Mutational analysis of a nanobody against a PIN domain nuclease

The target is a PIN domain nuclease from Bacteroidota, possibly one domain of a larger protein: MGSKILIDTNVAIGYIGNCLSIQSMSKMDNLLDAQYHLSVINKIELLGYPNLEKVEEIKFNLFVNHSIMHQIDNKTIEKTIDIRKKHRIKLPDAILAATCLVNGLDILTLNTKDFKNIKGLKVIQPDSI

The starting binder is a nanobody (VHH) of 123 residues: QVQLVESGGGLVQAGGSLRLSCAASGFISRINAEGWYRQAPGKEREFVAAIDWRSDTTYYADSVKGRFTISRDNAKNTVYLQMNSLKPEDTAVYYCAVIQLLPRSPSNDYVYWGQGTQVTVSS

The two are predicted to dock like this:
Amino acid sequence: MGSKILIDTNVAIGYIGNCLSIQSMSKMDNLLDAQYHLSVINKIELLGYPNLEKVEEIKFNLFVNHSIMHQIDNKTIEKTIDIRKKHRIKLPDAILAATCLVNGLDILTLNTKDFKNIKGLKVIQPDSI
Amino acid sequence: QVQLVESGGGLVQAGGSLRLSCAASGFISRINAEGWYRQAPGKEREFVAAIDWRSDTTYYADSVKGRFTISRDNAKNTVYLQMNSLKPEDTAVYYCAVIQLLPRSPSNDYVYWGQGTQVTVSS
Repeated sequence: MGSKILIDTNVAIGYIGNCLSIQSMSKMDNLLDAQYHLSVINKIELLGYPNLEKVEEIKFNLFVNHSIMHQIDNKTIEKTIDIRKKHRIKLPDAILAATCLVNGLDILTLNTKDFKNIKGLKVIQPDSI
Repeated sequence: QVQLVESGGGLVQAGGSLRLSCAASGFISRINAEGWYRQAPGKEREFVAAIDWRSDTTYYADSVKGRFTISRDNAKNTVYLQMNSLKPEDTAVYYCAVIQLLPRSPSNDYVYWGQGTQVTVSS
């Protein structure tokens, strides 16, 4: 079963920091062993995180480098604009939502309320995988 | 289950070179970095260098950048640390290490260590 899941930065940080529930950690292990997706926004957020110890920096890079990375192409830009016209949503989140819609992905996030009511977007919490 | 065997340590004069090797066995991980830490007497272990399994992305401590080069031989499952322009402050026990993202350890220890190899740089 191929995963069509884009992982939000807060889930990635929670996983790497071992801060998710035991059930969520186990489900994430299986997901990450298969296939997972990121946006360049997630790459920027993870790798631009300040004051990382070297081991944490390496783990963040491992997480990014193993992913299927999505660029912000013209289709994503246009979709982001559309989302921003219709929803009160922060720009990074709008780009993630647009990336998911354009590429047929579900979003995995700890903060589902930021993505609720975006037409066509399936929002998943780690415990619900 | 991860087994790390270091080799290549020894005594060398300042300005000289050494090449450390780390052969890894006993595990399969899809996501890891392999590399080196070192510990001088009376000091904490410090990061030296690492190389990402898949991307060949390399990481270096500032103190060794430009002097040390990490590389990997996938056929031998071996990581090398070429140490050039050695200084007395490089004297330490050098440990091979594996940083795994997956699978996770029950103890949450994502860094595995070898036995260490002594590097002594005389002035």

Residues are numbered sequentially along each chain, without an antibody numbering scheme. All structures and effects on binding described here come from computational prediction, not from laboratory measurement.

The site is largely helical. Along the target's Lys54 to His66 stretch, the hydrophobic residues Val55, Ile58, Leu62 and Phe63 meet side chains from the binder's three complementarity-determining regions (CDRs) and its framework residue Phe47. Beside this patch, target Tyr15, Asp29, Leu32 and Asp33 face CDR3, and Asp33 also forms a salt bridge with Arg30 of CDR1. Each mutant is compared with the template, the best design found so far.

1. The mutation p.Asn32Ala, in CDR1, makes predicted binding stronger. Asparagine and alanine both only graze target Leu62, while a contact with target Lys59 passes from binder Ile99 to Leu101. These contacts do not explain the gain, although the smaller side chain may help the loop settle. This mutant becomes the template.

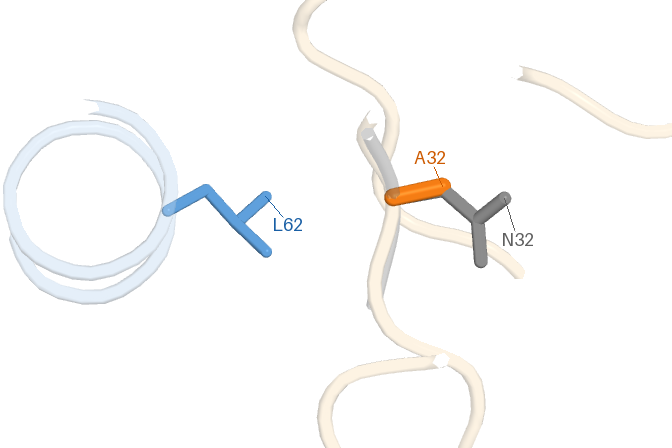
The mutation p.Asn32Ala near target Leu62, with the old side chain in gray, the new one in orange and the target in blue. Dashes in these pictures mark polar contacts in a single prediction; only those that persist from model to model count as bonds in the text.

2. With p.Ile99Met, in CDR3, the modelled interface deteriorates. Isoleucine rests against target Ile58, and methionine reaches Val55 as well. Farther along the loop, however, binder Leu102 leaves target Asp33, and binder Arg104 loses its packing and salt bridge with target Asp29. The branched isoleucine may support the loop better than flexible methionine does, and it is retained.

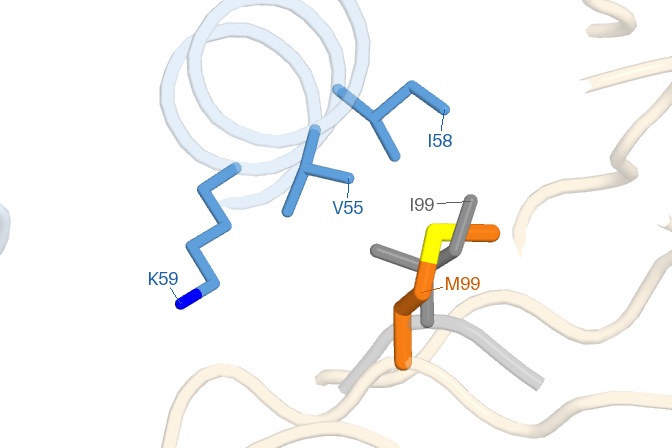
The mutation p.Ile99Met with target Val55, Ile58 and Lys59.

3. The CDR1 mutant p.Ile31Gln is expected to be a weaker binder. Isoleucine lies against target Leu62 and His66; glutamine keeps His66 and hydrogen-bonds to the backbone of target Leu32, but gives up Leu62. Binder Leu101 also loses Leu62, and binder Arg30 its salt bridge to target Asp33. The new polar bond apparently cannot repay these losses, so Ile31 stays.

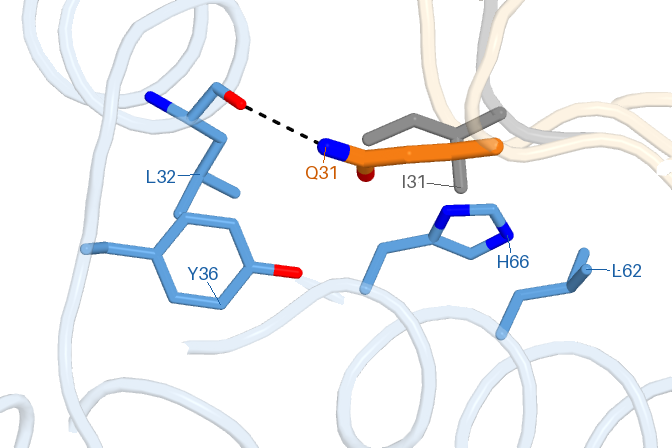
The mutation p.Ile31Gln among target Leu32, Tyr36, Leu62 and His66.

4. Predicted binding is weaker after p.Gln100Glu, in CDR3. Glutamine lightly touches target Lys59, yet glutamate, despite its complementary charge, finds no lasting partner. Binder Arg30 gains a hydrogen bond to the target backbone, but binder Leu101 and Arg104 part from target Leu62 and Asp29, respectively. The added charge may disturb the loop, and the template is unchanged.

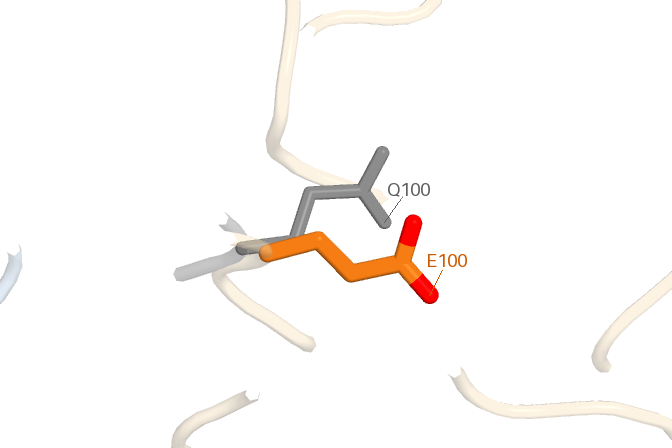
The mutation p.Gln100Glu, with no target residue near enough to be drawn.

5. The CDR3 mutation p.Leu101Tyr makes predicted binding much weaker. Leucine sits among target Tyr15, Lys59, Leu62 and Phe63, whereas the mutant cannot be placed reliably on the target. This largely nonpolar recess probably has trouble accommodating a longer, rigid ring tipped with a hydroxyl group. The template keeps Leu101.

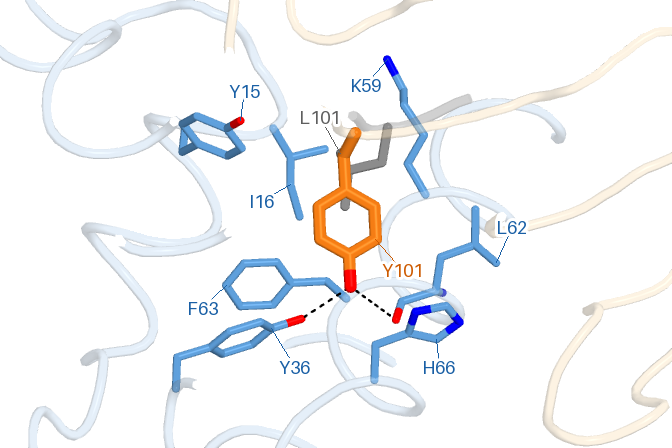
The mutation p.Leu101Tyr with target Tyr15, Ile16, Tyr36, Lys59, Leu62, Phe63 and His66.

6. When p.Ala33Trp in CDR1 is combined with p.Tyr110Glu in CDR3, the modelled interface deteriorates sharply. In the template, Ala33 contacts target Leu62 and Tyr110 skims target Lys59; the mutant has no dependable binding geometry. Crowding by tryptophan in a space occupied by a methyl group is plausible, but the two effects cannot be separated. Neither mutation is kept.

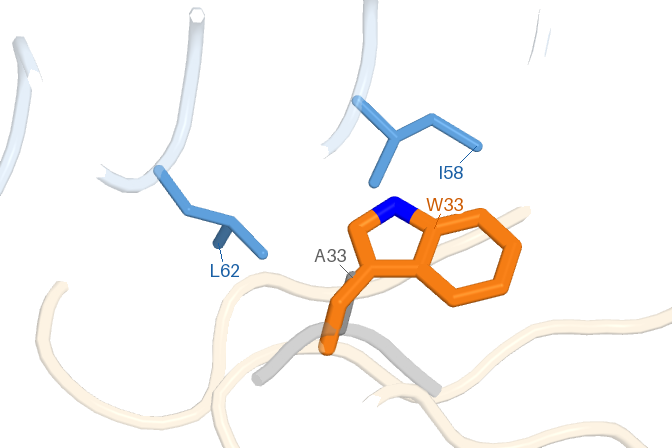
The mutation p.Ala33Trp beside target Ile58 and Leu62.

7. The mutation p.Leu102Arg, in CDR3, leaves predicted binding about the same. Leucine contacts target Asp29, Leu32 and Asp33, while arginine lies along target Tyr15 and Met25 and forms a salt bridge with Asp29. Meanwhile, binder Arg104 loses Tyr15 and Met25, and binder Arg30 its salt bridge to Asp33. Gains and losses seem to cancel, and the template stands.

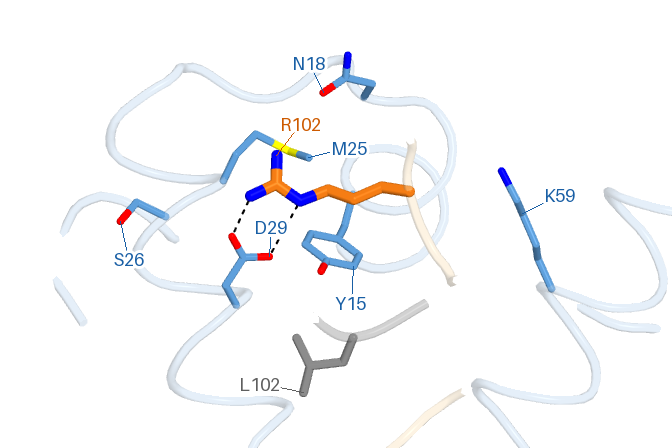
The mutation p.Leu102Arg near target Tyr15, Met25 and Asp29, with the old binder superimposed on the new pose.

8. A mutant carrying p.Ala33Phe in CDR1 and p.Ile99Phe in CDR3 is expected to be a weaker binder. Phe33 keeps the contact with target Leu62 and extends to Ile58, but Phe99 loses Ile58 and has no consistent contact. Binder Thr57 also loses a hydrogen bond to target Asn65, and binder Leu101 leaves target Tyr15. The two rings may compete for room over Ile58, though neither is tested alone. Both are discarded.

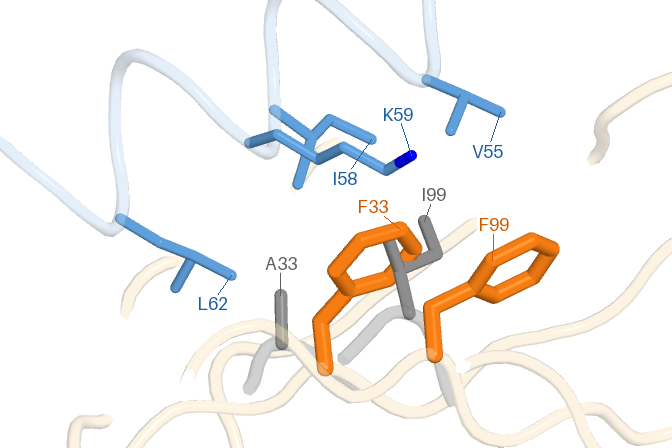
The mutations p.Ala33Phe and p.Ile99Phe with target Val55, Ile58, Lys59 and Leu62.

9. Predicted binding is essentially unchanged by p.Arg54Asn in CDR2 together with p.Val111Ala in CDR3. Arginine packs against target His66 and hydrogen-bonds to it, whereas asparagine scarcely reaches it. Position 111 has no persistent target contact in either design. The arginine's contacts thus appear dispensable, perhaps because binder Asp52 also bonds to His66. The template remains as it is.

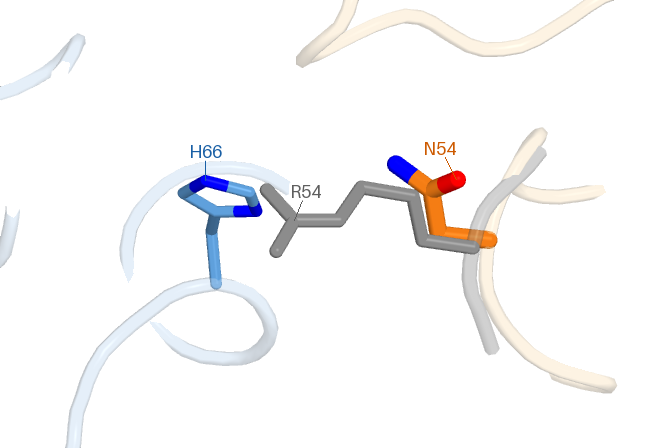
The mutation p.Arg54Asn beside target His66.

10. Pairing p.Ile31Phe in CDR1 with p.Ile99Phe in CDR3 makes predicted binding much weaker. Phe31 retains target His66 and reaches Leu32 and Tyr36, but abandons Leu62; Phe99 touches target Val55 as well as Ile58. Binder Asp52 loses Leu62 too, and binder Leu102 leaves target Asp33. Wider reach seems a poor exchange for covering Leu62, although the loss cannot be assigned to either ring. Both isoleucines stay.

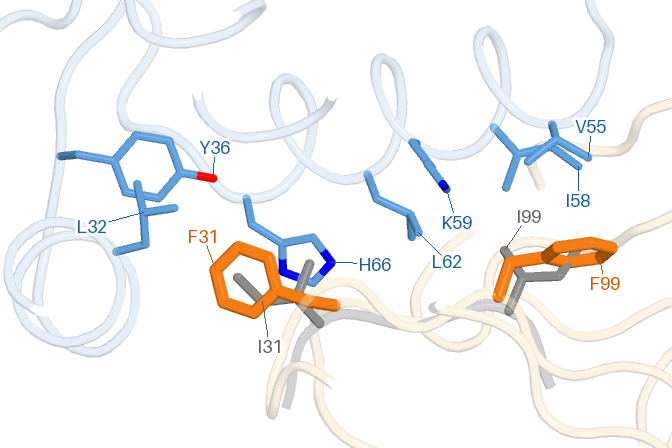
The mutations p.Ile31Phe and p.Ile99Phe with target Leu32, Tyr36, Val55, Ile58, Lys59, Leu62 and His66.

11. With p.Ala50Phe in CDR2 and p.Ile99Pro in CDR3, the modelled interface deteriorates greatly. Both original residues face target Ile58, Ala50 only just touching it, and no credible complex emerges for the mutant. Phenylalanine might crowd the helix, or proline, which restricts the backbone and lacks an amide hydrogen, might distort CDR3. Neither is carried forward.

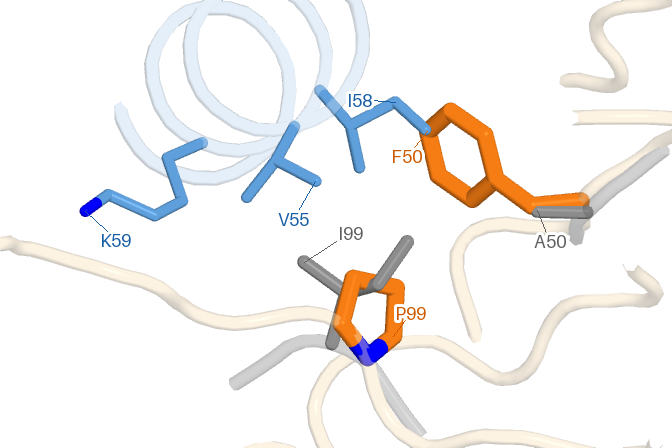
The mutations p.Ala50Phe and p.Ile99Pro near target Val55, Ile58 and Lys59, with the mutant superimposed on the template's pose.

12. The CDR2 mutant p.Asp52Val is expected to be a much weaker binder. Valine preserves the contact with target Leu62 but cannot make aspartate's hydrogen bond to target His66. Binder Arg54 stops packing against His66, and binder Thr57 loses its bond to target Asn65. New contacts from binder Tyr59 to target Glu57 and Asn61 do not compensate. Asp52 probably organizes a small polar network, and it is retained.

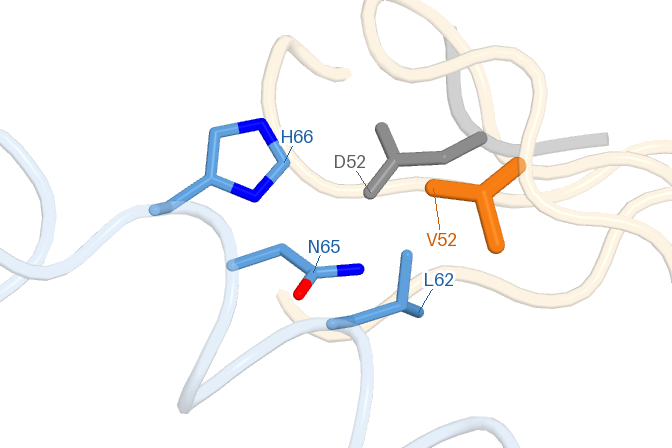
The mutation p.Asp52Val with target Leu62, Asn65 and His66.

13. After p.Asp52Lys in CDR2 and p.Leu101Phe in CDR3, predicted binding is far weaker. The mutant's placement is too uncertain for its contacts to be read. Lysine reverses the charge of the residue bonded to target His66, and phenylalanine enlarges the one lodged between target Tyr15 and Phe63. Mutants 5 and 12 suggest that either could be harmful. The template is unchanged.

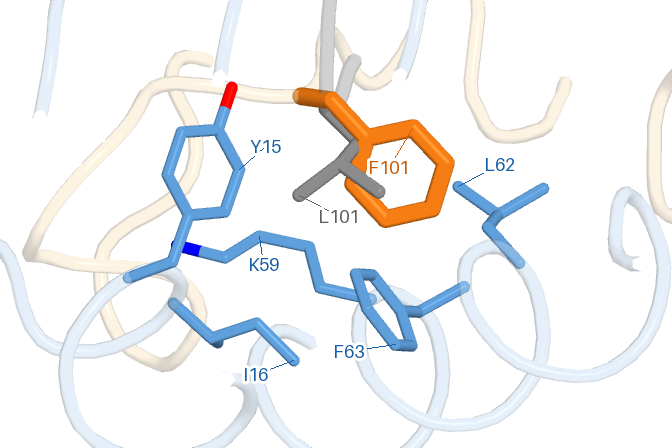
The mutation p.Leu101Phe among target Tyr15, Ile16, Lys59, Leu62 and Phe63, with the mutant superimposed on the template's pose.

14. Combining p.Tyr59Ile in CDR2 with p.Gln100Asp in CDR3 weakens predicted binding. Isoleucine keeps tyrosine's contacts with target Ile58 and Asn61 and adds Glu57, while aspartate loses glutamine's slight contact with target Lys59. Binder Arg30 loses its salt bridge, and binder Arg104 leaves target Tyr15 and Met25. As in mutant 4, an acid at position 100 may be unfavorable, though Ile59 could also contribute. Both are set aside.

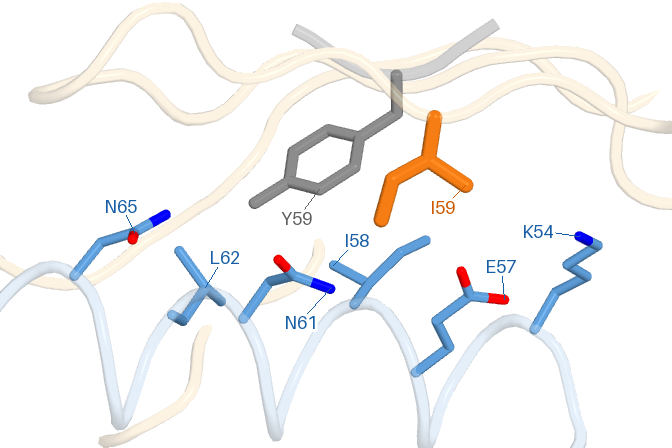
The mutation p.Tyr59Ile with target Lys54, Glu57, Ile58, Asn61, Leu62 and Asn65.

15. With p.Pro103Ser and p.Tyr110Gly, both in CDR3, the modelled interface improves. Serine brushes target Tyr15 and Asp29, where proline has no regular contact, and glycine, like tyrosine, hardly meets target Lys59. Elsewhere, Lys59 gains packing from binder Ile99 and a hydrogen bond to the backbone of binder Asp109, although binder Arg104 loses its salt bridge to Asp29. Greater backbone freedom may let the loop fit around the lysine. The pair shares the credit and enters the template.

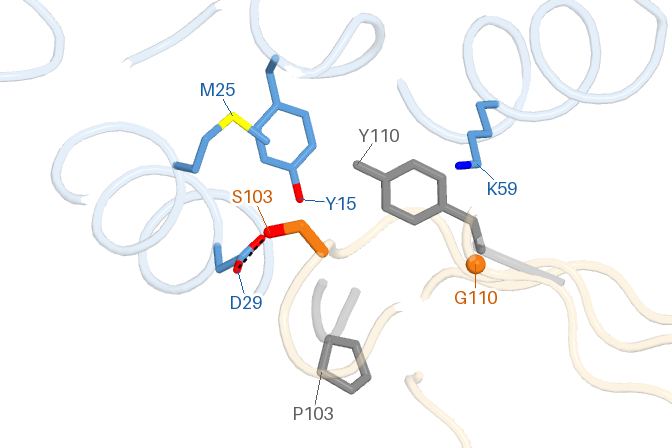
The mutations p.Pro103Ser and p.Tyr110Gly near target Tyr15, Met25, Asp29 and Lys59, with the old binder superimposed on the new pose.

16. The CDR2 mutant p.Ser55Arg is expected to be a stronger binder. Serine makes only glancing contact with target Asn65, whereas arginine lies against target His66. Binder Asp52 now packs against His66 too, while binder Arg30 loses its salt bridge to target Asp33. The long side chain probably helps enclose the histidine ring, and the mutation is kept.

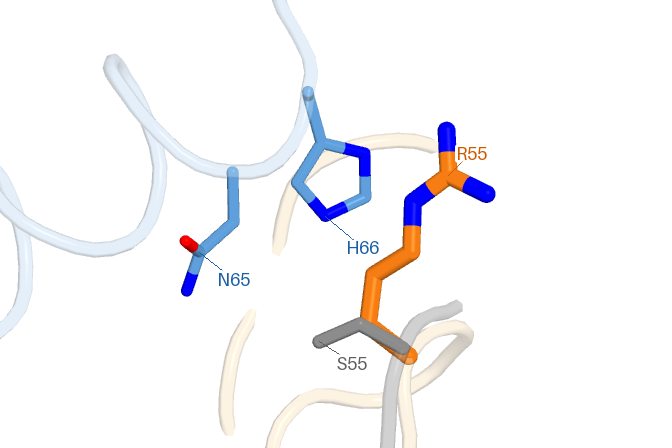
The mutation p.Ser55Arg beside target Asn65 and His66.

Mutant 16 is the best design overall, with much stronger predicted binding than the starting nanobody and a confidently modelled interface. It carries p.Asn32Ala, p.Ser55Arg, p.Pro103Ser and p.Tyr110Gly: QVQLVESGGGLVQAGGSLRLSCAASGFISRIAAEGWYRQAPGKEREFVAAIDWRRDTTYYADSVKGRFTISRDNAKNTVYLQMNSLKPEDTAVYYCAVIQLLSRSPSNDGVYWGQGTQVTVSS

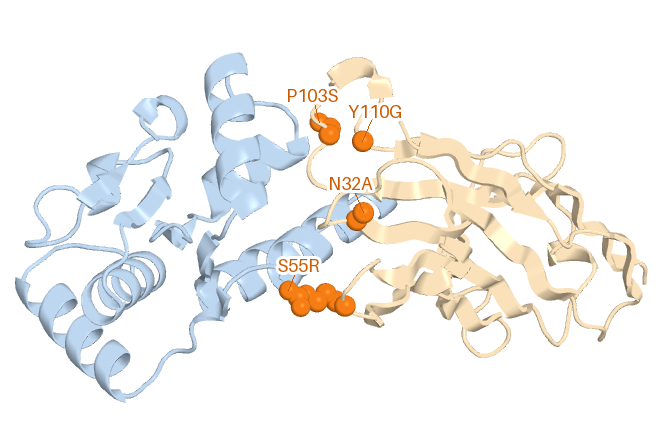
The final complex, with the target in pale blue, the binder in pale orange and the side chains that differ from the start as orange spheres.

For this target, the predictions favor covering the hydrophobic helical face with aliphatic side chains of modest size. Binder Ile31 and Ala33 cover target Leu62; binder Ile99 meets target Val55, Ile58 and Lys59; and binder Leu101 sits among target Tyr15, Ile16, Lys59 and Phe63. The binder's aromatic Phe47 and Tyr59 add to the packing around target Ile58.

Around this core, the predictions favor polar partners. Target His66 is best served by a hydrogen-bonding aspartate at binder position 52 and an arginine at 55. In the final model, binder Arg30 bonds to the target backbone from Leu32 to Ala34, while binder Arg104 and Asp109 form salt bridges with target Asp33 and Lys59, respectively. Small residues are favored at some binder positions with little direct contact, namely Ala32 and the pair Ser103 and Gly110. Arginine at 102 is tolerated, as is Asn54 together with Ala111.

The predictions argue against glutamine at binder position 31, valine at 52, methionine at 99, an acid at 100 and an aromatic ring at 101. Rings at 31, 33, 50 and 99, lysine at 52 and proline at 99 are also suspect, although they appear only in double mutants. A side chain that touches more of the target is not necessarily favored, particularly when its neighbors lose their own contacts.